Q: How does a nanobody grip a mostly helical surface where greasy leucines lie among charged and polar side chains? The target is a TetR-like C-terminal domain-containing protein from Actinomycetes.

Target sequence: MADRIGYDGLTMSRVADVLGVRTPSLYKHVSSLEDLGSRLATLTLLQLDTEVGRAVQGRADRDALLAASWAMREYVASHPGRYSATLRVGLGGRGTAEQAAAAGLLRTFGAILRGYDLSPTATVHALRMLRSAIHGFCSLAAAGSFRLGGDVDEDFTWMLDFIDAGLRNDAPPRSGPASS

Starting nanobody: QVQLVETGGGLVQAGGSLRLSCAASGRTSSIKVMAWFRQAPGTEREFVALITRRGVTIYADSVKGRFVISRDNDKNMAYLQMNSLKSEDTAIYYCGAATSLRAIIFLRPEDFDYWGQGTQVTVSS

Here is the predicted structure of the unmutated complex.
């Protein structure tokens, strides 16, 4: 009984909480949980794209990379519920609006990476690496998993400096100084 | 604060086309979403299409493939190209604007902050 039906009901309640509405009002205006999840993901991706785009105005290269990544981290910390909507399984069955919003955010990060003069193949690798690194850092930080002490903000910047240094080389990353 | 004015309504034969325009004026920089809703006599205002400032669109199932919404942010205009019109498309068409992207979640009139006066579209058989 805690199977799909109970899970779907709990998911709907969590979506209602994220949106600040009562659960019965959700059913009045949406045809399915999948559709609602897709619209919530669309909202989140559009807001992320706006915040990242604002953060990178007038910046290039390392400065743009750091500004974009910090803007994403701050957004996720402020809106973890709606951010989780973007982590849904696969692209199959997602609405056209969600796919367009995702492409927009990807294009914004692609523009940030253009200063590194990467090949098309390397650009795809870099986008996936950057998404994975930021997501993993934010998720572990939110879960309270960084227990070694020290300054988590410095750790985030260190990670981004490592990525920046790696991206400025045409070859796979090798040992080199991280700059701050 | 924001004023919306629709133009382009009229009488058209079934199978025909019309293009609606919505001009926004005032504090237009606050507008995140522009949308078209329609209302036939004896019904509630129903969602037709919306477009965000970044060009992301959502359509009602009843108009998908026949209607195309577009937006010119520099001119503060939204357009609704209506093709393959049917008699059930007969309604007063309202332009709406929302200052929050949350308007894309429920597609309901209550989430839109500004409205035009409406323009009549009549599709004859």
């Amino acid at each position: 009984m805690a199977d799909r039906i109970g899970y779907d009901g709990l998911t709907m309640s969590r979506v209602a909480d994220v949106l600040g509405v009562r659960t019965p009002s959700l059913y009045k205006h949406v045809s399915s949980l999948e559709d609602l999840g897709s619209r919530l993901a669309t909202l989140t991706l559009l807001q992320l794209d706006t915040e990242v785009g604002r953060a990178v105005q007038g910046r290039a290269d390392r400065d743009a990379l750091l500004a974009a990544s910090w803007a994403m981290r701050e957004y996720v910390a402020s809106h973890p519920g709606r951010y989780s909507a973007t982590l849904r399984v696969g692209l199959g069955g997602r609405g056209t609006a969600e796919q367009a919003a995702a492409a927009g955010l990807l294009r914004t990060f692609g523009a940030i990476l253009r200063g590194y003069d990467l090949s098309p193949t390397a650009t795809v690798h870099a986008l996936r690496m950057l998404r994975s690194a930021i997501h993993g850092f934010c998720s572990l930080a939110a879960a309270g998993s960084f227990r070694l002490g020290g300054d988590v903000d410095e750790d985030f910047t260190w990670m981004l400096d490592f990525i920046d240094a790696g991206l400025r080389n045409d070859a796979p990353p090798r040992s080199g100084p991280a700059s701050s | 604060q924001v004023q919306l004015v629709e133009t382009g309504g009229g009488l058209v034969q079934a199978g025909g086309s019309l293009r609606l325009s919505c001009a926004a004026s005032g504090r237009t920089s606050s507008i995140k979403v522009m949308a078209w809703f329609r209302q036939a006599p004896g019904t509630e205002r129903e969602f037709v299409a919306l477009i965000t400032r970044r060009g992301v669109t959502i359509y009602a199932d009843s108009v998908k493939g026949r209607f195309v919404i577009s937006r010119d942010n520099d001119k503060n205009m939204a357009y609704l190209q209506m093709n393959s019109l049917k008699s059930e498309d007969t309604a007063i068409y309202y332009c709406g604007a929302a200052t929050s992207l949350r308007a894309i979640i429920f597609l309901r009139p209550e989430d839109f902050d500004y409205w035009g006066q409406g323009t009549q579209v009549t599709v004859s058989s």

A: It has to cover nonpolar surface without stranding charges away from water or a partner. This binder approaches with its CDR2 and CDR3 loops. All structures and outcomes here are computed, not measured. Numbering is sequential along each chain, with no antibody scheme, and each variant is built on the baseline, the best design so far.

Q: What does T57V do?

A: Predicted affinity holds steady, so the baseline stays. In CDR2, threonine and the similarly shaped valine both only graze target Ala97, apparently leaving little to gain or lose.

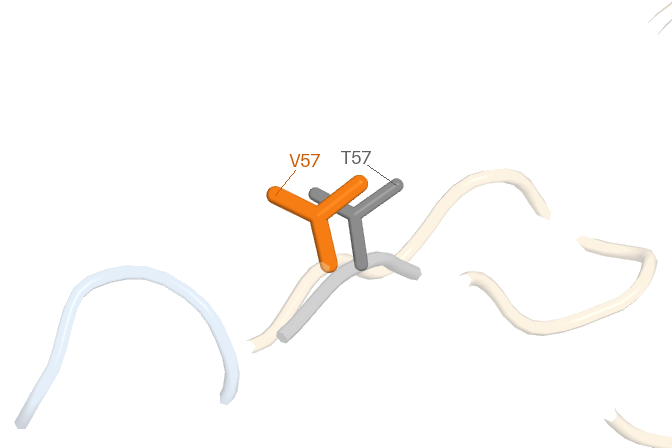
T57V has no target residue near enough to draw; close-ups show old side chains in gray, new ones in orange and target residues in blue. These views use one predicted model apiece and draw its polar contacts as dashes; the text counts only contacts that most of the models share.

Q: And T52V+I105L?

A: Predicted affinity rises, and both edits join the baseline. In CDR2, Val52 packs against target Leu46, which the more polar threonine only brushes. In CDR3, Leu105 keeps isoleucine's contacts with target Leu19, Arg39, Leu40 and Leu43, including a backbone hydrogen bond to Arg39. Binder Phe106 also gains target Val30. Better nonpolar packing is plausible, but neither edit can be credited alone.

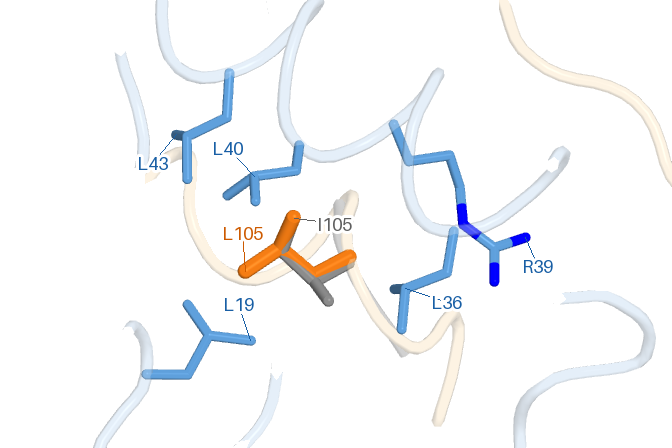
I105L is shown with target Leu19, Leu36, Arg39, Leu40 and Leu43.

Q: How does L105M compare?

A: It leaves predicted affinity about level, and leucine stays. Methionine, flexible and nonpolar, keeps the same partners and hydrogen bond, though binder Phe106 loses target Val30.

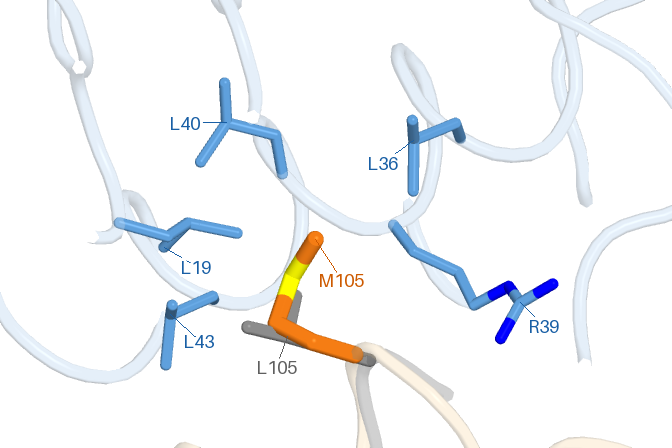
L105M appears among target Leu19, Leu36, Arg39, Leu40 and Leu43.

Q: What about I58W+R108E?

A: Predicted affinity falls sharply. In the baseline, CDR2's Ile58 rests on target Arg39 and Ala97, and CDR3's Arg108 on target His29. The variant adds bulk at one position and reverses charge at the other, but it cannot be placed reliably on the target, so the cause is unresolved.

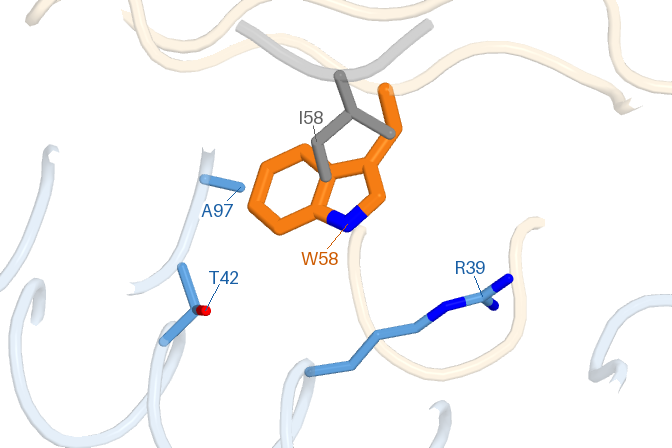
I58W is drawn with target Arg39, Thr42 and Ala97.

Q: What happens with I58L+I104V?

A: Predicted affinity falls. Binder Leu58 keeps target Ala97 but loses Arg39, while the shorter Val104 in CDR3 keeps target Leu43 but loses Thr42. Binder Leu105 also loses target Leu19. These losses seem to outweigh new contacts at binder positions 101 and 102.

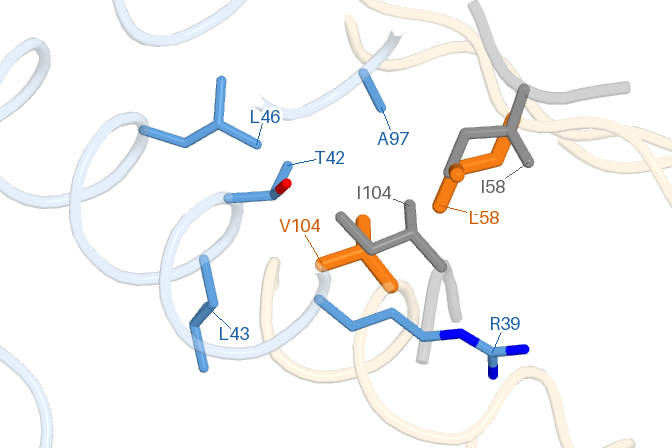
I58L+I104V is shown with target Arg39, Thr42, Leu43, Leu46 and Ala97.

Q: And L105D+R108G?

A: There is a large fall in predicted affinity, with no dependable model of the complex. Aspartate would bring a charge among the target leucines around binder position 105, and glycine would remove the side chain resting on target His29. Either could be costly.

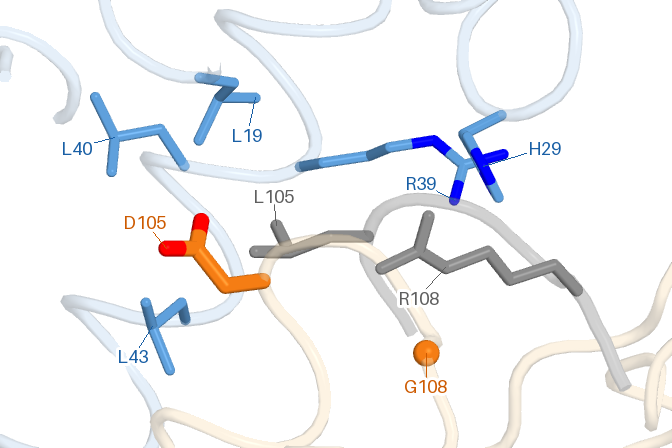
L105D+R108G appears with target Leu19, His29, Arg39, Leu40 and Leu43.

Q: How does F106L+R108H fare?

A: Predicted affinity is essentially unchanged, as is the baseline. Binder Leu106 retains target Leu19, Leu26 and His29 while giving up Val30 and Leu36, and binder His108 still meets target His29. An aromatic ring at 106 appears dispensable, at least in this pairing.

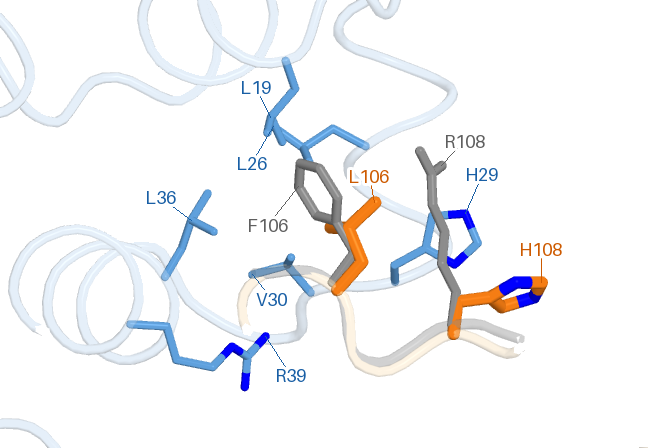
F106L+R108H is drawn with target Leu19, Leu26, His29, Val30, Leu36 and Arg39.

Q: What comes of L105Y+L107Y?

A: Predicted affinity falls steeply. Binder Leu105 ordinarily nestles among target leucines, with binder Leu107 against target Arg39. Larger rings bearing hydroxyls may not fit there, though without a trustworthy bound structure that is conjecture.

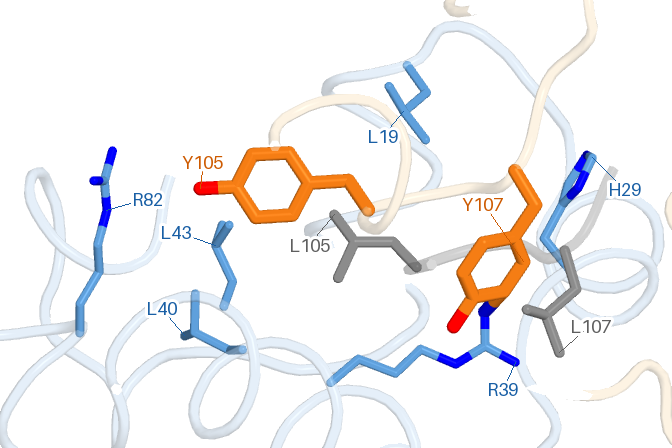
L105Y+L107Y is shown with target Leu19, His29, Arg39, Leu40, Leu43 and Arg82.

Q: And F106P+E110D?

A: This pair brings a large fall in predicted affinity. Binder Phe106 covers target Leu19, Leu26, His29, Val30 and Leu36, whereas proline only skims His29 and Arg39. Binder position 110 loses a faint contact with target His29. Lost packing and proline's constraint on CDR3 are likely causes, although the edits are not separated.

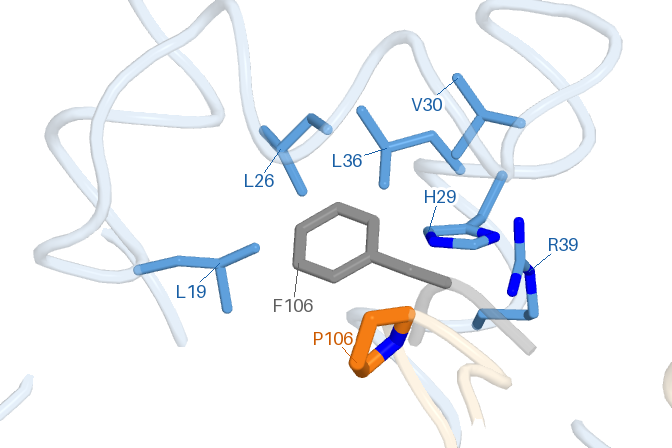
F106P appears with target Leu19, Leu26, His29, Val30, Leu36 and Arg39.

Q: What does R102E do?

A: Predicted affinity rises, making this the baseline. Arg102 in CDR3 holds a positive charge near target Arg82. Glutamate forms a salt bridge with that residue and packs against target Leu43. Turning repulsion into attraction probably explains the gain, even though binder Ile58 loses target Arg39 and binder Leu105 loses target Leu19.

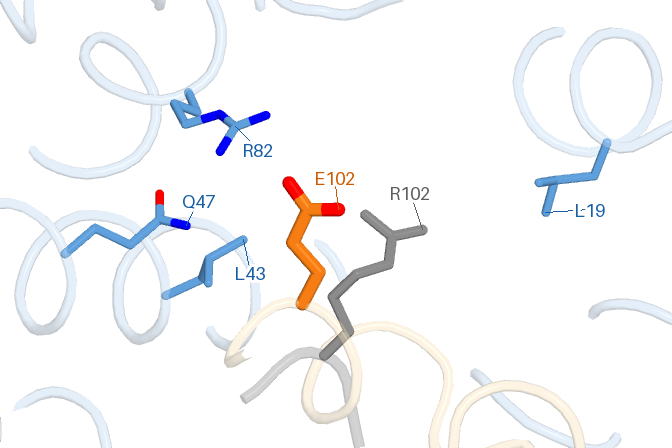
R102E is drawn with target Leu19, Leu43, Gln47 and Arg82.

Q: How about I104V+R108K?

A: Predicted affinity hardly moves, and neither edit is kept. Binder Val104 again holds target Leu43 without Thr42, while lysine preserves arginine's charge and its contact with target His29. Slight trimming at 104 seems tolerable here.

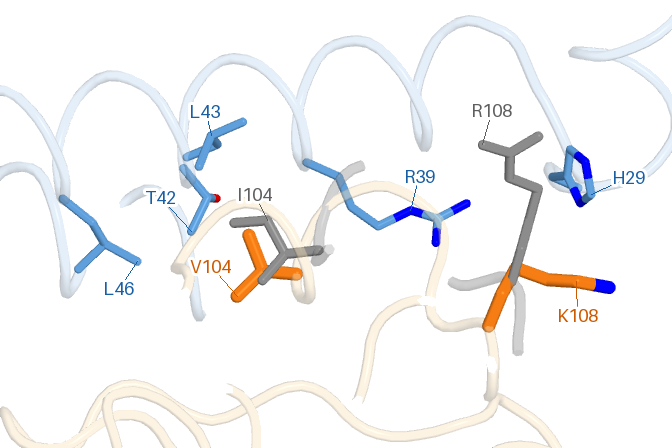
I104V+R108K is shown with target His29, Arg39, Thr42, Leu43 and Leu46.

Q: And L101I+L107F?

A: The result is a fall in predicted affinity. Ile101 in CDR3 adds target Leu43 and Gln47 to leucine's contact with Leu46, and binder Phe107 still lies against target Arg39. The contacts do not explain this outcome.

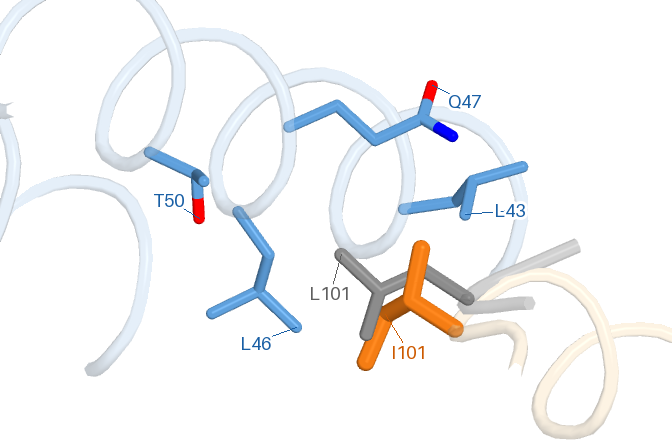
L101I appears with target Leu43, Leu46, Gln47 and Thr50.

Q: Where does I104V+L105T land?

A: Predicted affinity falls far below the baseline. Binder Thr105 keeps the backbone hydrogen bond to target Arg39 but loses the packing on Arg39, Leu40 and Leu43. Binder Val104 gives up target Thr42, but that is tolerated alongside R108K, so the small, polar threonine is the likelier cause.

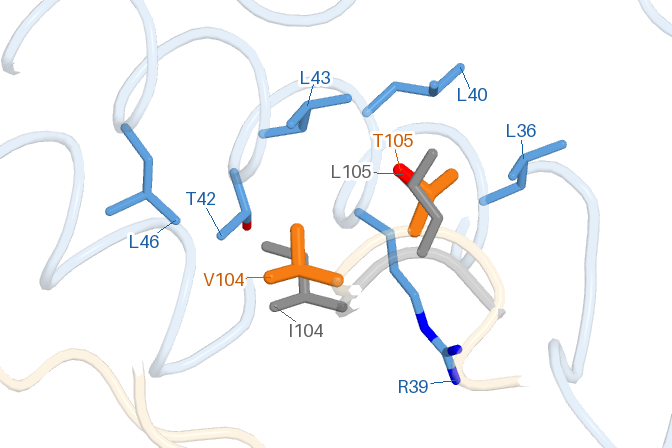
I104V+L105T is drawn with target Leu36, Arg39, Leu40, Thr42, Leu43 and Leu46.

Q: What about L105S?

A: On its own, it makes predicted affinity fall sharply. Serine loses the backbone hydrogen bond and only brushes target Arg39, Leu40 and Leu43, where leucine packs. Binder Glu102 also loses target Leu43. This suggests that position 105 needs nonpolar bulk.

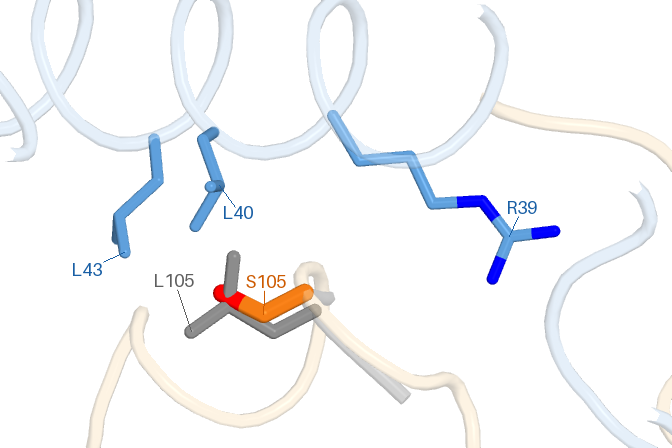
L105S is shown with target Arg39, Leu40 and Leu43.

Q: And V52G+E102L?

A: Predicted affinity falls. Binder Gly52 has no side chain to cover target Leu46, while binder Leu102 forfeits the salt bridge to target Arg82 and scarcely reaches Leu43. Binder Arg54 also comes near the like charge of target Arg107. Any of these could contribute.

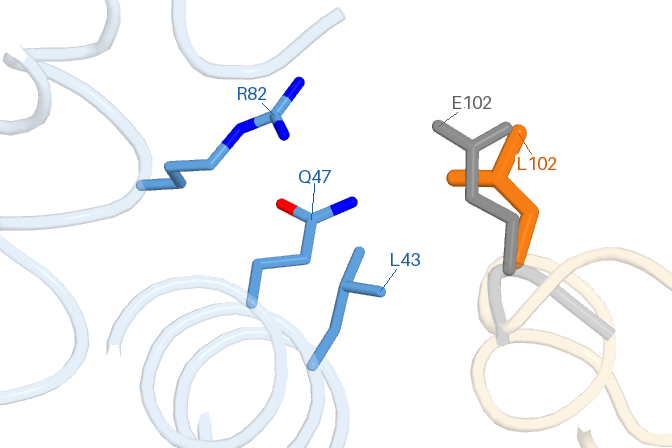
E102L appears with target Leu43, Gln47 and Arg82.

Q: What happens with L101F+R108I?

A: Predicted affinity rises, and both edits enter the baseline. The larger binder Phe101 keeps target Leu46 and adds Gln47, while binder Ile108 meets target His29 without arginine's charge. Binder Arg53 takes over from Arg54 in a salt bridge to target Asp49, and binder Ile58 and Leu105 regain target Arg39 and Leu19, respectively. The benefit may come from either edit or from this wider adjustment.

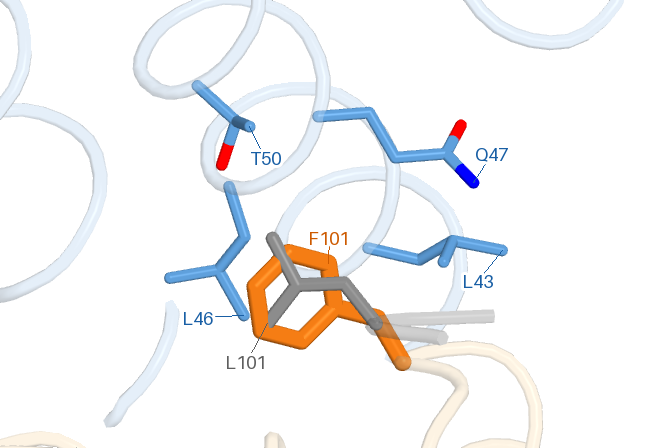
L101F is drawn with target Leu43, Leu46, Gln47 and Thr50.

Q: How does I104F+L107K fare?

A: Predicted affinity falls a long way. Binder Phe104 keeps target Thr42 but trades Leu43 for Arg39 and Ala97. Binder Lys107 still touches target Arg39, now setting two positive charges together. Displaced packing and repulsion are both plausible causes.

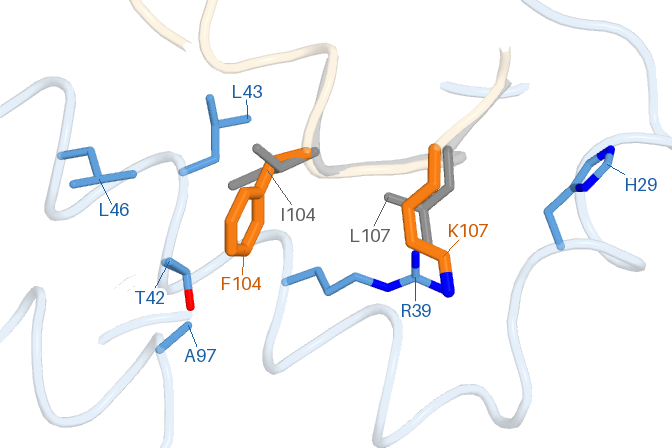
I104F+L107K is shown with target His29, Arg39, Thr42, Leu43, Leu46 and Ala97.

Q: Which design is best overall?

A: The one carrying T52V+L101F+R102E+I105L+R108I. Its predicted affinity is far above the starting nanobody's, and its modelled interface is moderately confident.

Final sequence: QVQLVETGGGLVQAGGSLRLSCAASGRTSSIKVMAWFRQAPGTEREFVALIVRRGVTIYADSVKGRFVISRDNDKNMAYLQMNSLKSEDTAIYYCGAATSFEAILFLIPEDFDYWGQGTQVTVSS

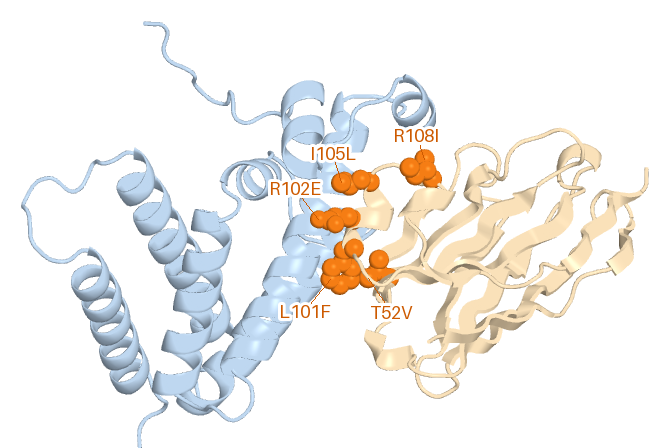
The whole final complex shows the target in pale blue and the binder in pale orange, with side chains changed from the start as orange spheres.

Q: So what does this target want from a binder?

A: The predictions favor a largely nonpolar CDR3 spread over the target's leucines. Binder position 105 suits a medium-sized hydrophobic side chain, such as leucine or methionine, against target Leu40 and Leu43. Binder 106 suits phenylalanine, or apparently leucine, against target Leu19 and Leu26. Aliphatic residues at binder 58, 104 and 107 cover target Arg39, Thr42 and Leu43. Binder Val52 and Phe101 cover target Leu46, though each arrives with a second edit.

They also favor complementary charges, with binder Glu102 facing target Arg82 and a CDR2 arginine near target Asp49. Binder 108 is more permissive, meeting target His29 as arginine, histidine, lysine or isoleucine.

The clearest thing to avoid is a small polar residue at binder 105. Paired edits also caution against aspartate or tyrosine there, proline at 106, large rings at 58, 104 or 107, and a positive charge beside target Arg39.